# Side-chain changes in a nanobody modelled against a monooxygenase family protein

The target was an antibiotic biosynthesis monooxygenase family protein from Pseudomonadota.

Target sequence: MPVYVIASLIPKPEHAQTVETELRSLVAATRTEPGNLRYDLFRQADGSPGFDLFEVYEDAAALEAHRASPHYIAYRAKAGEWLAQPPVVKVLAALDAVQS

Starting nanobody, numbered sequentially: DVQLVESGGGLVQAGGSLRLSCAASGFTDSSYFIYWGRQAPGKGREWVSDIEPVNGWTYYASSVKGRFTISRDNAKNTLYLQMNNLKPEDTALYYCVKVTLIGPSGVSEVWGQGTQVTVSS

Computed backbone of the complex, before any changes:
């Protein structure tokens, strides 16, 4: 059963570009994971600092594999310096989701 | 030489508490973090909790959130895991892992030997 994740990341203003650059690298690496079905990166439409990720994994084991991956861990080891607040992460099950 | 030594495990009744320690030595690099993992007999490894090395933000697996609390004493180079309201499904070998960056997306991992937690019903 697929697992959905919504993550919200608020960078310190002086680090917003750094976070975007690092998140683009994380997106590229995450999409190579066999169990990752989707990994979309968004910025705030009003231009304020902030990023959201919409993630889909085959199952819970695929999400755990992502969280143990070298690219995710490398990002996590660096990200604390750049973020203004802790990430907000929601792990979700679909009630009604479009499959694409 | 990086070394991680876990302690504080033991036998406890369901609903009880334990505090685990991970004493770390032999490193000074700033591109790392240490996390707690666990492995139940015959099962795969599971990430449990970690704490950001600079800002101190904490993260937990959903199975332990609200019951476990991670903390770090930088002066002692020691990571703690306070485990409250323990359940039989928390029975596992608990270990800490130090992750060090070795390139843009490469990592090196150092593992402790682990400390056994057994929760009786």
């Amino acid at each position: 059963m697929p697992v959905y994740v919504i993550a919200s990341l608020i960078p310190k203003p002086e680090h917003a570009q750094t976070v975007e650059t690092e998140l683009r690298s994380l997106v590229a690496a995450t999409r190579t994971e066999p169990g990752n079905l989707r990994y979309d990166l968004f910025r705030q439409a009003d231009g304020s600092p902030g990023f959201d990720l919409f993630e889909v994994y085959e199952d819970a084991a695929a999400l755990e594999a992502h969280r143990a991956s070298p690219h995710y861990i490398a990002y996590r080891a660096k990200a604390g310096e750049w973020l203004a607040q802790p990430p907000v992460v929601k792990v979700l099950a679909a009630l009604d989701a479009v499959q694409s | 030489d990086v070394q991680l030594v876990e302690s504080g495990g033991g036998l406890v009744q369901a609903g009880g508490s334990l505090r685990l320690s991970c004493a770390a030595s032999g490193f000074t690099d700033s591109s790392y973090f240490i996390y707690w993992g666990r492995q139940a007999p015959g099962k795969g490894r599971e990430w449990v909790s970690d704490i950001e090395p600079v800002n101190g933000w904490t993260y937990y697996a959903s199975s332990v959130k609200g019951r476990f609390t991670i903390s770090r004493d930088n002066a002692k180079n020691t990571l703690y895991l306070q485990m409250n309201n323990l359940k039989p499904e928390d029975t596992a070998l608990y270990y800490c892992v130090k992750v060090t960056l070795i390139g843009p997306s490469g990592v090196s991992e150092v593992w402790g030997q682990g400390t056994q937690v057994t929760v009786s019903s």

All structures and binding effects described here were computed, not measured.

## 1. Candidate L101V

Introduced into the starting nanobody, L101V tightened predicted binding and became the baseline. The CDR3 leucine had rested against target A74 and K78. The shorter valine kept only K78, and binder F33 lost contact with target I73, so the contacts did not explain the gain.

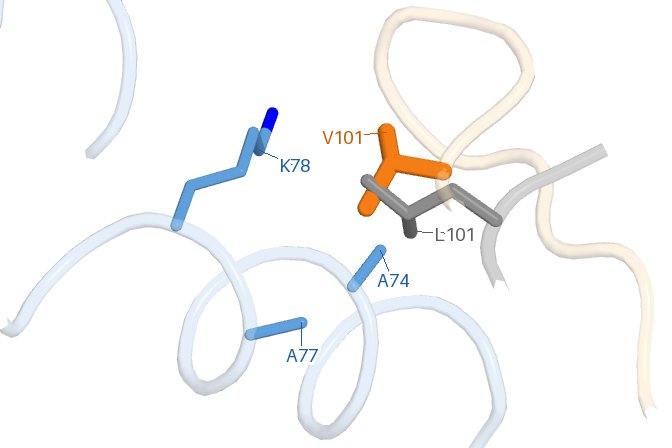
L101V, with the old side chain in gray, the new in orange and target A74, A77 and K78 in blue. These views use one predicted model apiece and draw its polar contacts as dashes; the text counts only contacts that most of the models share.

## 2. Candidate N55I, W57G, V107T

Adding N55I, W57G and V107T caused a large predicted loss of binding. In CDR2, N55 had hydrogen-bonded to the target G80 backbone and W57 had covered target loop L83–P86, while CDR3's V107 met target A74. The candidate could not be placed reliably. Removing the tryptophan ring was a plausible cause, but was not tested separately here.

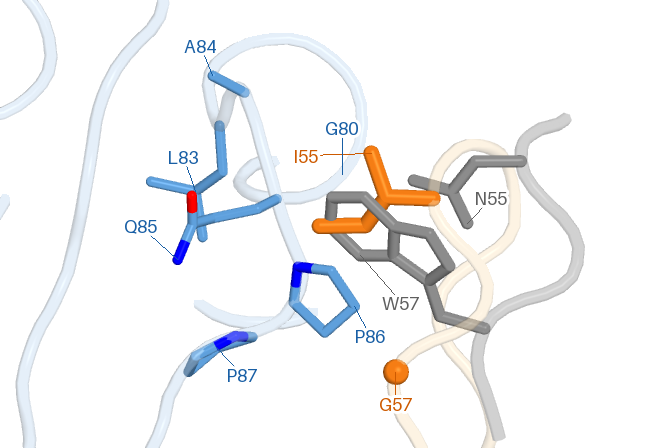
W57G and N55I beside target G80 and L83–P87.

## 3. Candidate S105N

For S105N, predicted binding rose, and the change was retained. The CDR3 serine had only grazed the target, around S25 and H71, and asparagine made no stable contact in this model. Binder E52 exchanged its salt bridge to target R76 for contact with target G80. Neither observation clearly accounted for the improvement.

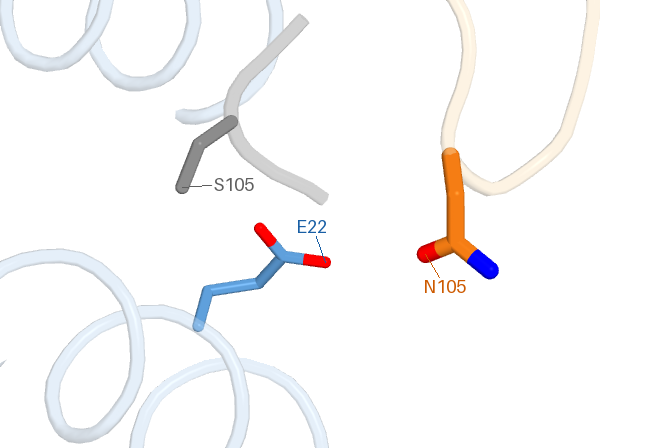
S105N near target E22, with the old binder superimposed on the new pose.

## 4. Candidate F33Y, Y59K, P104K

The expected effect of F33Y, Y59K and P104K was a large drop in affinity, and no dependable pose emerged. Binder F33 had contacted target R76 and A77, binder Y59 had lain against target R76 and P87, and binder P104 had skimmed target K78. Lysines near these basic residues may have been repelled, although no single change could be blamed.

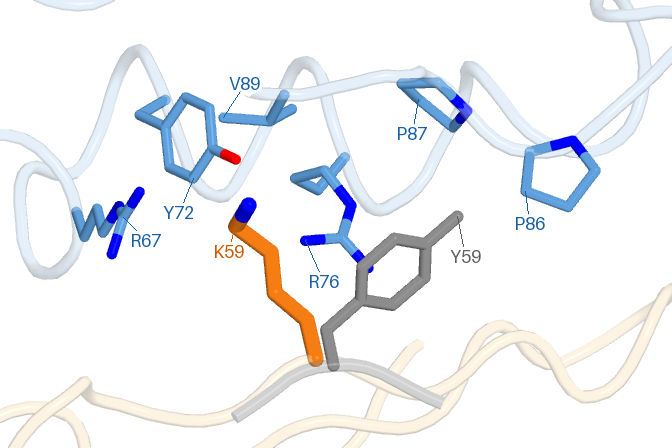
Y59K among target R67, Y72, R76, P86, P87 and V89.

## 5. Candidate D29L

Built into the baseline, D29L greatly strengthened predicted binding and was carried forward. Neither residue at this CDR1 position touched the target consistently, but binder E52 left target G80 and regained its salt bridge to target R76. The benefit may have been indirect, perhaps through loop conformation.

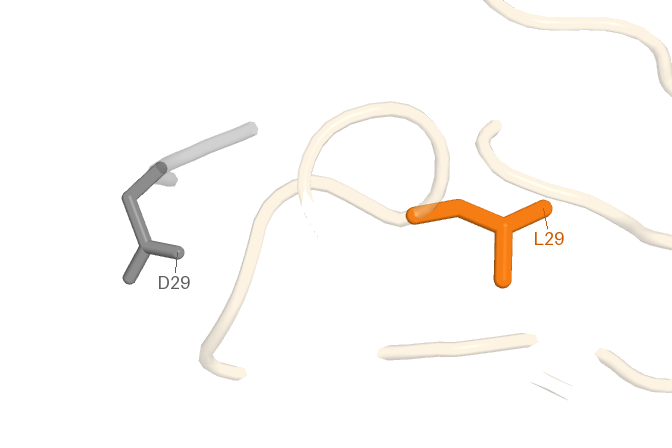
D29L, with the old binder superimposed on the new pose and no target residue close enough to draw.

## 6. Candidate F33I

When the binder took on F33I, modelled binding fell sharply. Isoleucine still met target R76 and A77 from CDR1. Elsewhere, binder V101 lost target K78, while binder W47 and W57 gained target A68 and P87, respectively. A branched side chain probably fitted this helix less well than a flat ring.

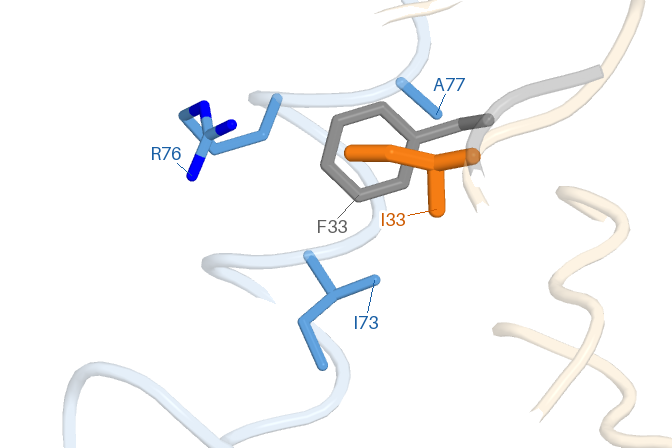
F33I against target I73, R76 and A77.

## 7. Candidate E52L, V101I, P104Y

With E52L, V101I and P104Y, predicted binding was far weaker. Leucine removed the CDR2 salt bridge to target R76. Isoleucine contacted target A77 and K78, whereas the baseline valine met A74 and K78. Binder Y104 gained a backbone hydrogen bond to target K78, but binder V107 lost target P70 and I73. Either the lost charge or the altered CDR3 packing could have contributed.

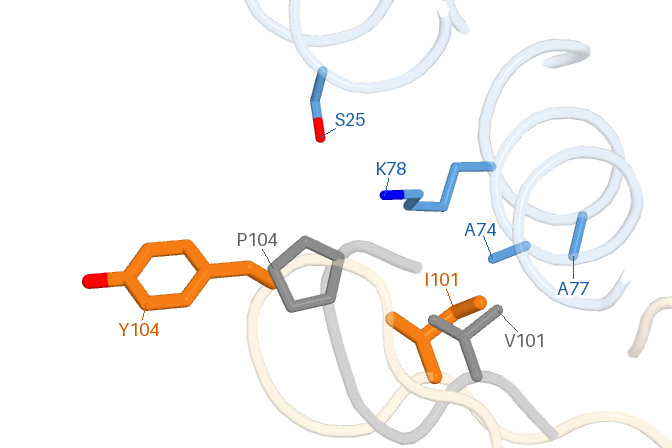
V101I and P104Y near target S25, A74, A77 and K78.

## 8. Candidate G103R

G103R was expected to lower affinity. The CDR3 glycine had brushed target A74, and arginine found no lasting partner. The contacts offered little explanation, though the loop may have accommodated a bulky, charged residue poorly.

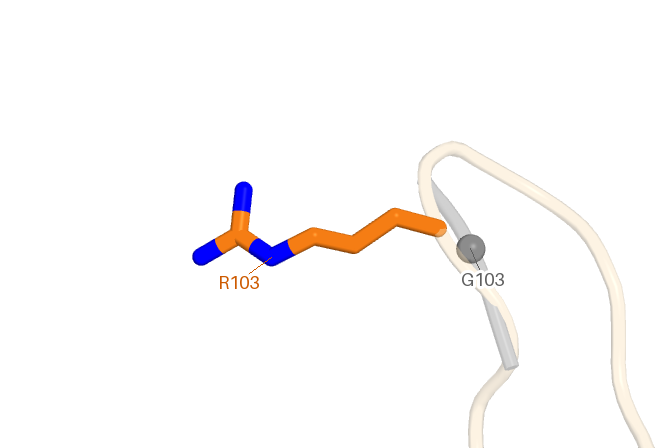
G103R, with no target residue close enough to draw.

## 9. Candidate F33L, V99I, G106A

Introduced together, F33L, V99I and G106A greatly loosened predicted binding. Local target contacts persisted: R76 and A77 for leucine, I73 for isoleucine and a faint touch on A74 for alanine. However, binder N105 lost a hydrogen bond it now made to target S25, and binder V107 lost target P70. These losses may have outweighed the separation of like charges on binder E46 and target E64.

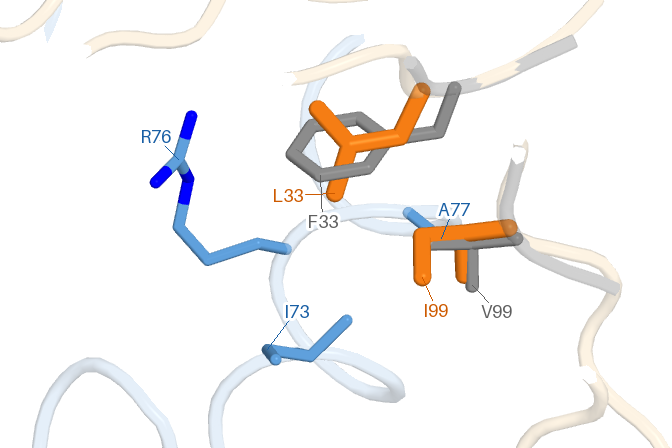
F33L and V99I beside target I73, R76 and A77.

## 10. Candidate V99R

Adding V99R produced a large computed loss of binding. The CDR3 valine had sat against target I73, and the arginine variant had no reliable placement. A long, charged side chain was probably ill suited to this hydrophobic contact.

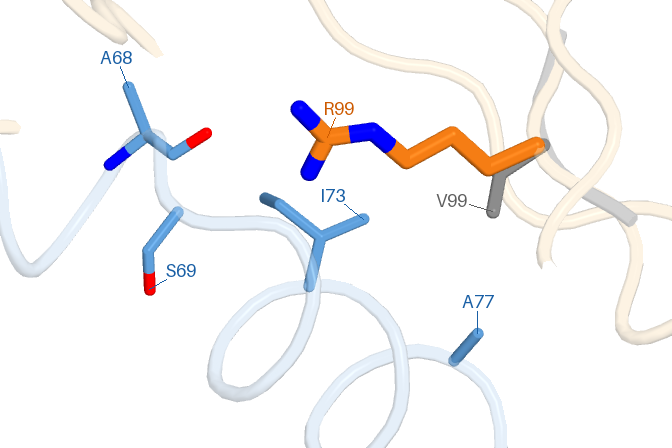
V99R overlaid on the earlier pose, with target A68, S69, I73 and A77.

## 11. Candidate N105I

For N105I, predicted binding was essentially flat, and the baseline stood. Asparagine had hydrogen-bonded to target S25 and leaned on target H71. Isoleucine kept H71 and reached target A29, while binder V101 lost target A74. New nonpolar contact may have roughly offset the losses.

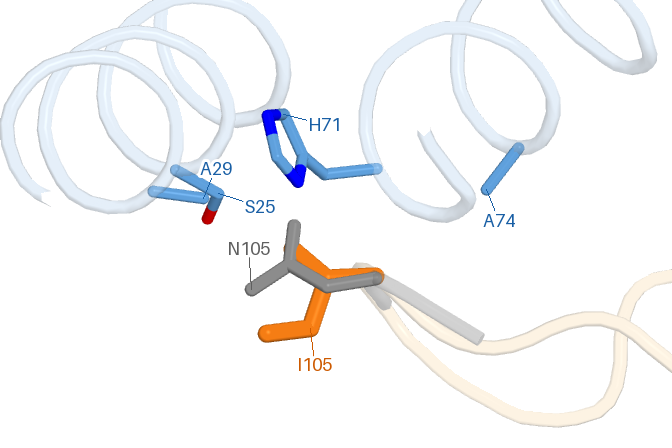
N105I near target S25, A29, H71 and A74.

## 12. Candidate E52D, V54K, G103S

The prediction for E52D, V54K and G103S was a gain in affinity, and all three entered the baseline. In CDR2, lysine formed a salt bridge with target E81 where valine had lacked a stable contact, while the shorter aspartate gave up the bridge to target R76 and only grazed target G80. Serine, like glycine, scarcely reached target A74, and binder N105 gained a backbone-to-backbone hydrogen bond with target H71. The new salt bridge plausibly helped, but its contribution was not isolated.

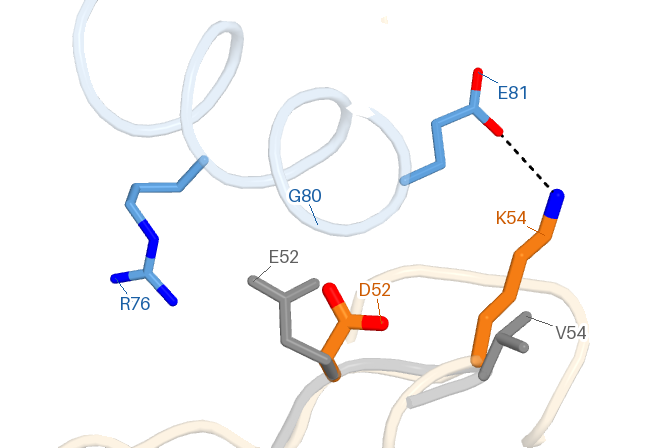
E52D and V54K with target R76, G80 and E81.

## 13. Candidate D52L

Placed in the new baseline, D52L weakened predicted binding. Aspartate had lightly touched target G80, and leucine made similarly marginal contact with target R76 and G80. Binder F33 gained target I73. No salt bridge was lost, but an acidic residue may have complemented target R76 at longer range.

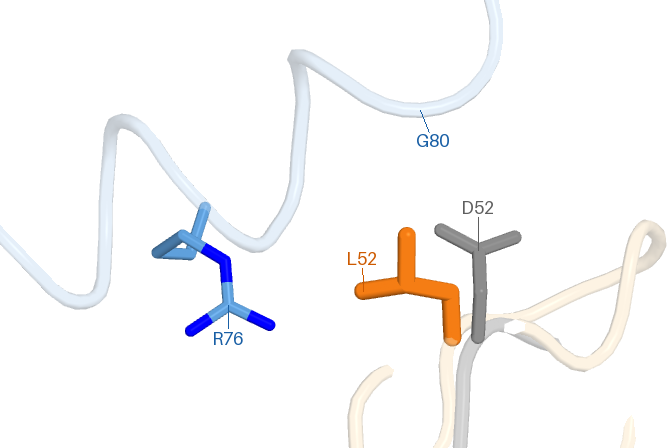
D52L near target R76 and G80.

## 14. Candidate F33L

When the binder took on F33L alone, modelled binding declined. Leucine kept the contacts with target R76 and A77, as isoleucine had. Both results suggested that the aromatic face mattered, perhaps because it offered the arginine a broader surface.

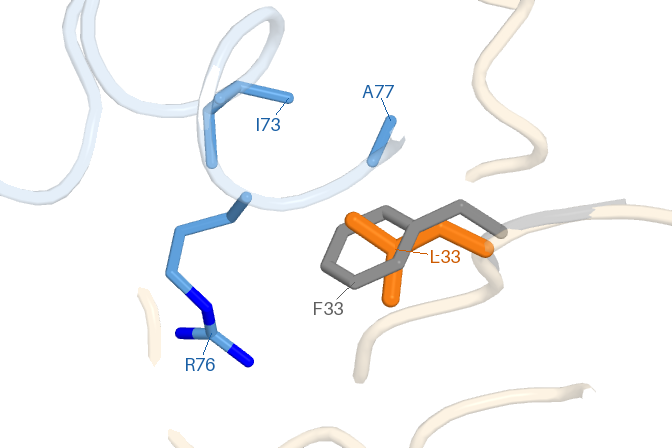
F33L against target I73, R76 and A77.

## 15. Candidate W57E

With W57E, predicted binding dropped steeply. Tryptophan had spanned target L83, A84, Q85 and P86, whereas glutamate reached only P86. Binder N55 also lost its hydrogen bond to the target G80 backbone. The large ring thus appeared both to cover the target loop and to steady CDR2.

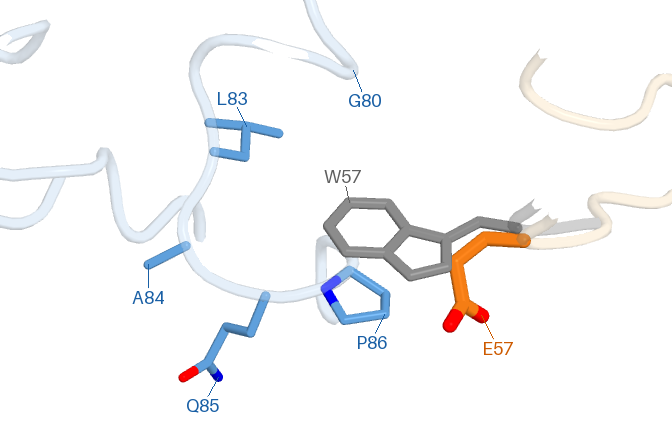
W57E beside target G80 and L83–P86.

## 16. Candidate F33Y, N55R, V99T

F33Y, N55R and V99T were expected to reduce affinity. Tyrosine added target I73 to the contacts with R76 and A77, threonine retained I73, and binder W57 gained target P87. Arginine kept the hydrogen bond to the target G80 backbone and added one to that of L83, but lay close to target K12. Charge repulsion, or hydroxyl groups beside hydrophobic I73, may have outweighed the added contacts.

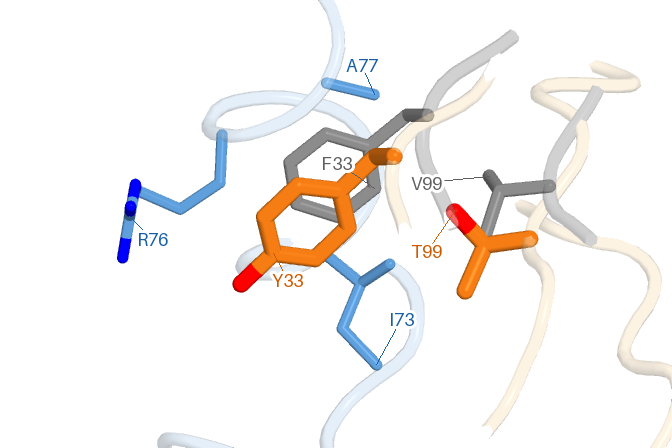
F33Y and V99T near target I73, R76 and A77.

## The preferred design and its interface

Candidate 12 ranked best, with far stronger predicted binding than the start. It carried D29L, E52D, V54K, L101V, G103S and S105N.

Final sequence: DVQLVESGGGLVQAGGSLRLSCAASGFTLSSYFIYWGRQAPGKGREWVSDIDPKNGWTYYASSVKGRFTISRDNAKNTLYLQMNNLKPEDTALYYCVKVTVISPNGVSEVWGQGTQVTVSS

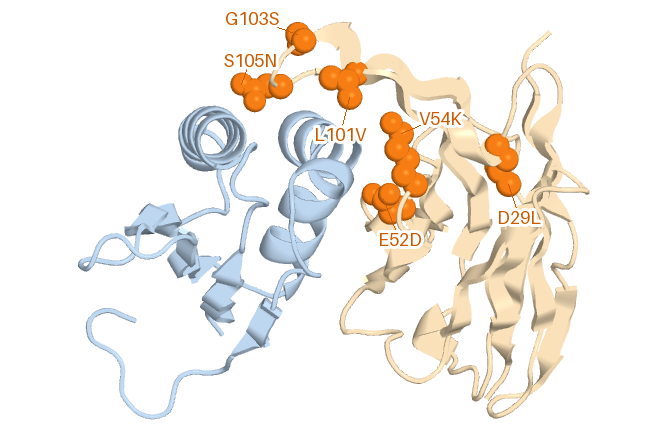
The final complex, with the target in pale blue, the binder in pale orange and side chains differing from the start as orange spheres.

The predictions favored aromatic and compact hydrophobic side chains along the target helix spanning P70–K78. Binder F33 lay against target R76 and A77, binder Y35 and V99 met target I73, and binder V101 and V107 extended the packing. On the neighbouring target loop, they favored the broad ring of binder W57, with binder Y59 between target R76 and P87.

Polar contacts completed the preferred interface. Binder D50 and K54 paired with target R76 and E81, respectively, and binder N55, P104 and N105 supplied hydrogen bonds, although position 105 also tolerated isoleucine. Leucine was preferred to aspartate at binder position 29 despite lacking stable contact, whereas the reverse held at position 52.

The predictions argued against aliphatic replacements for binder F33, loss of the W57 ring, and arginine at binder positions 99 or 103. Less certainly, because the changes came in combinations, they also disfavored positive charges near target K12, R76 or K78 at binder positions 55, 59 and 104.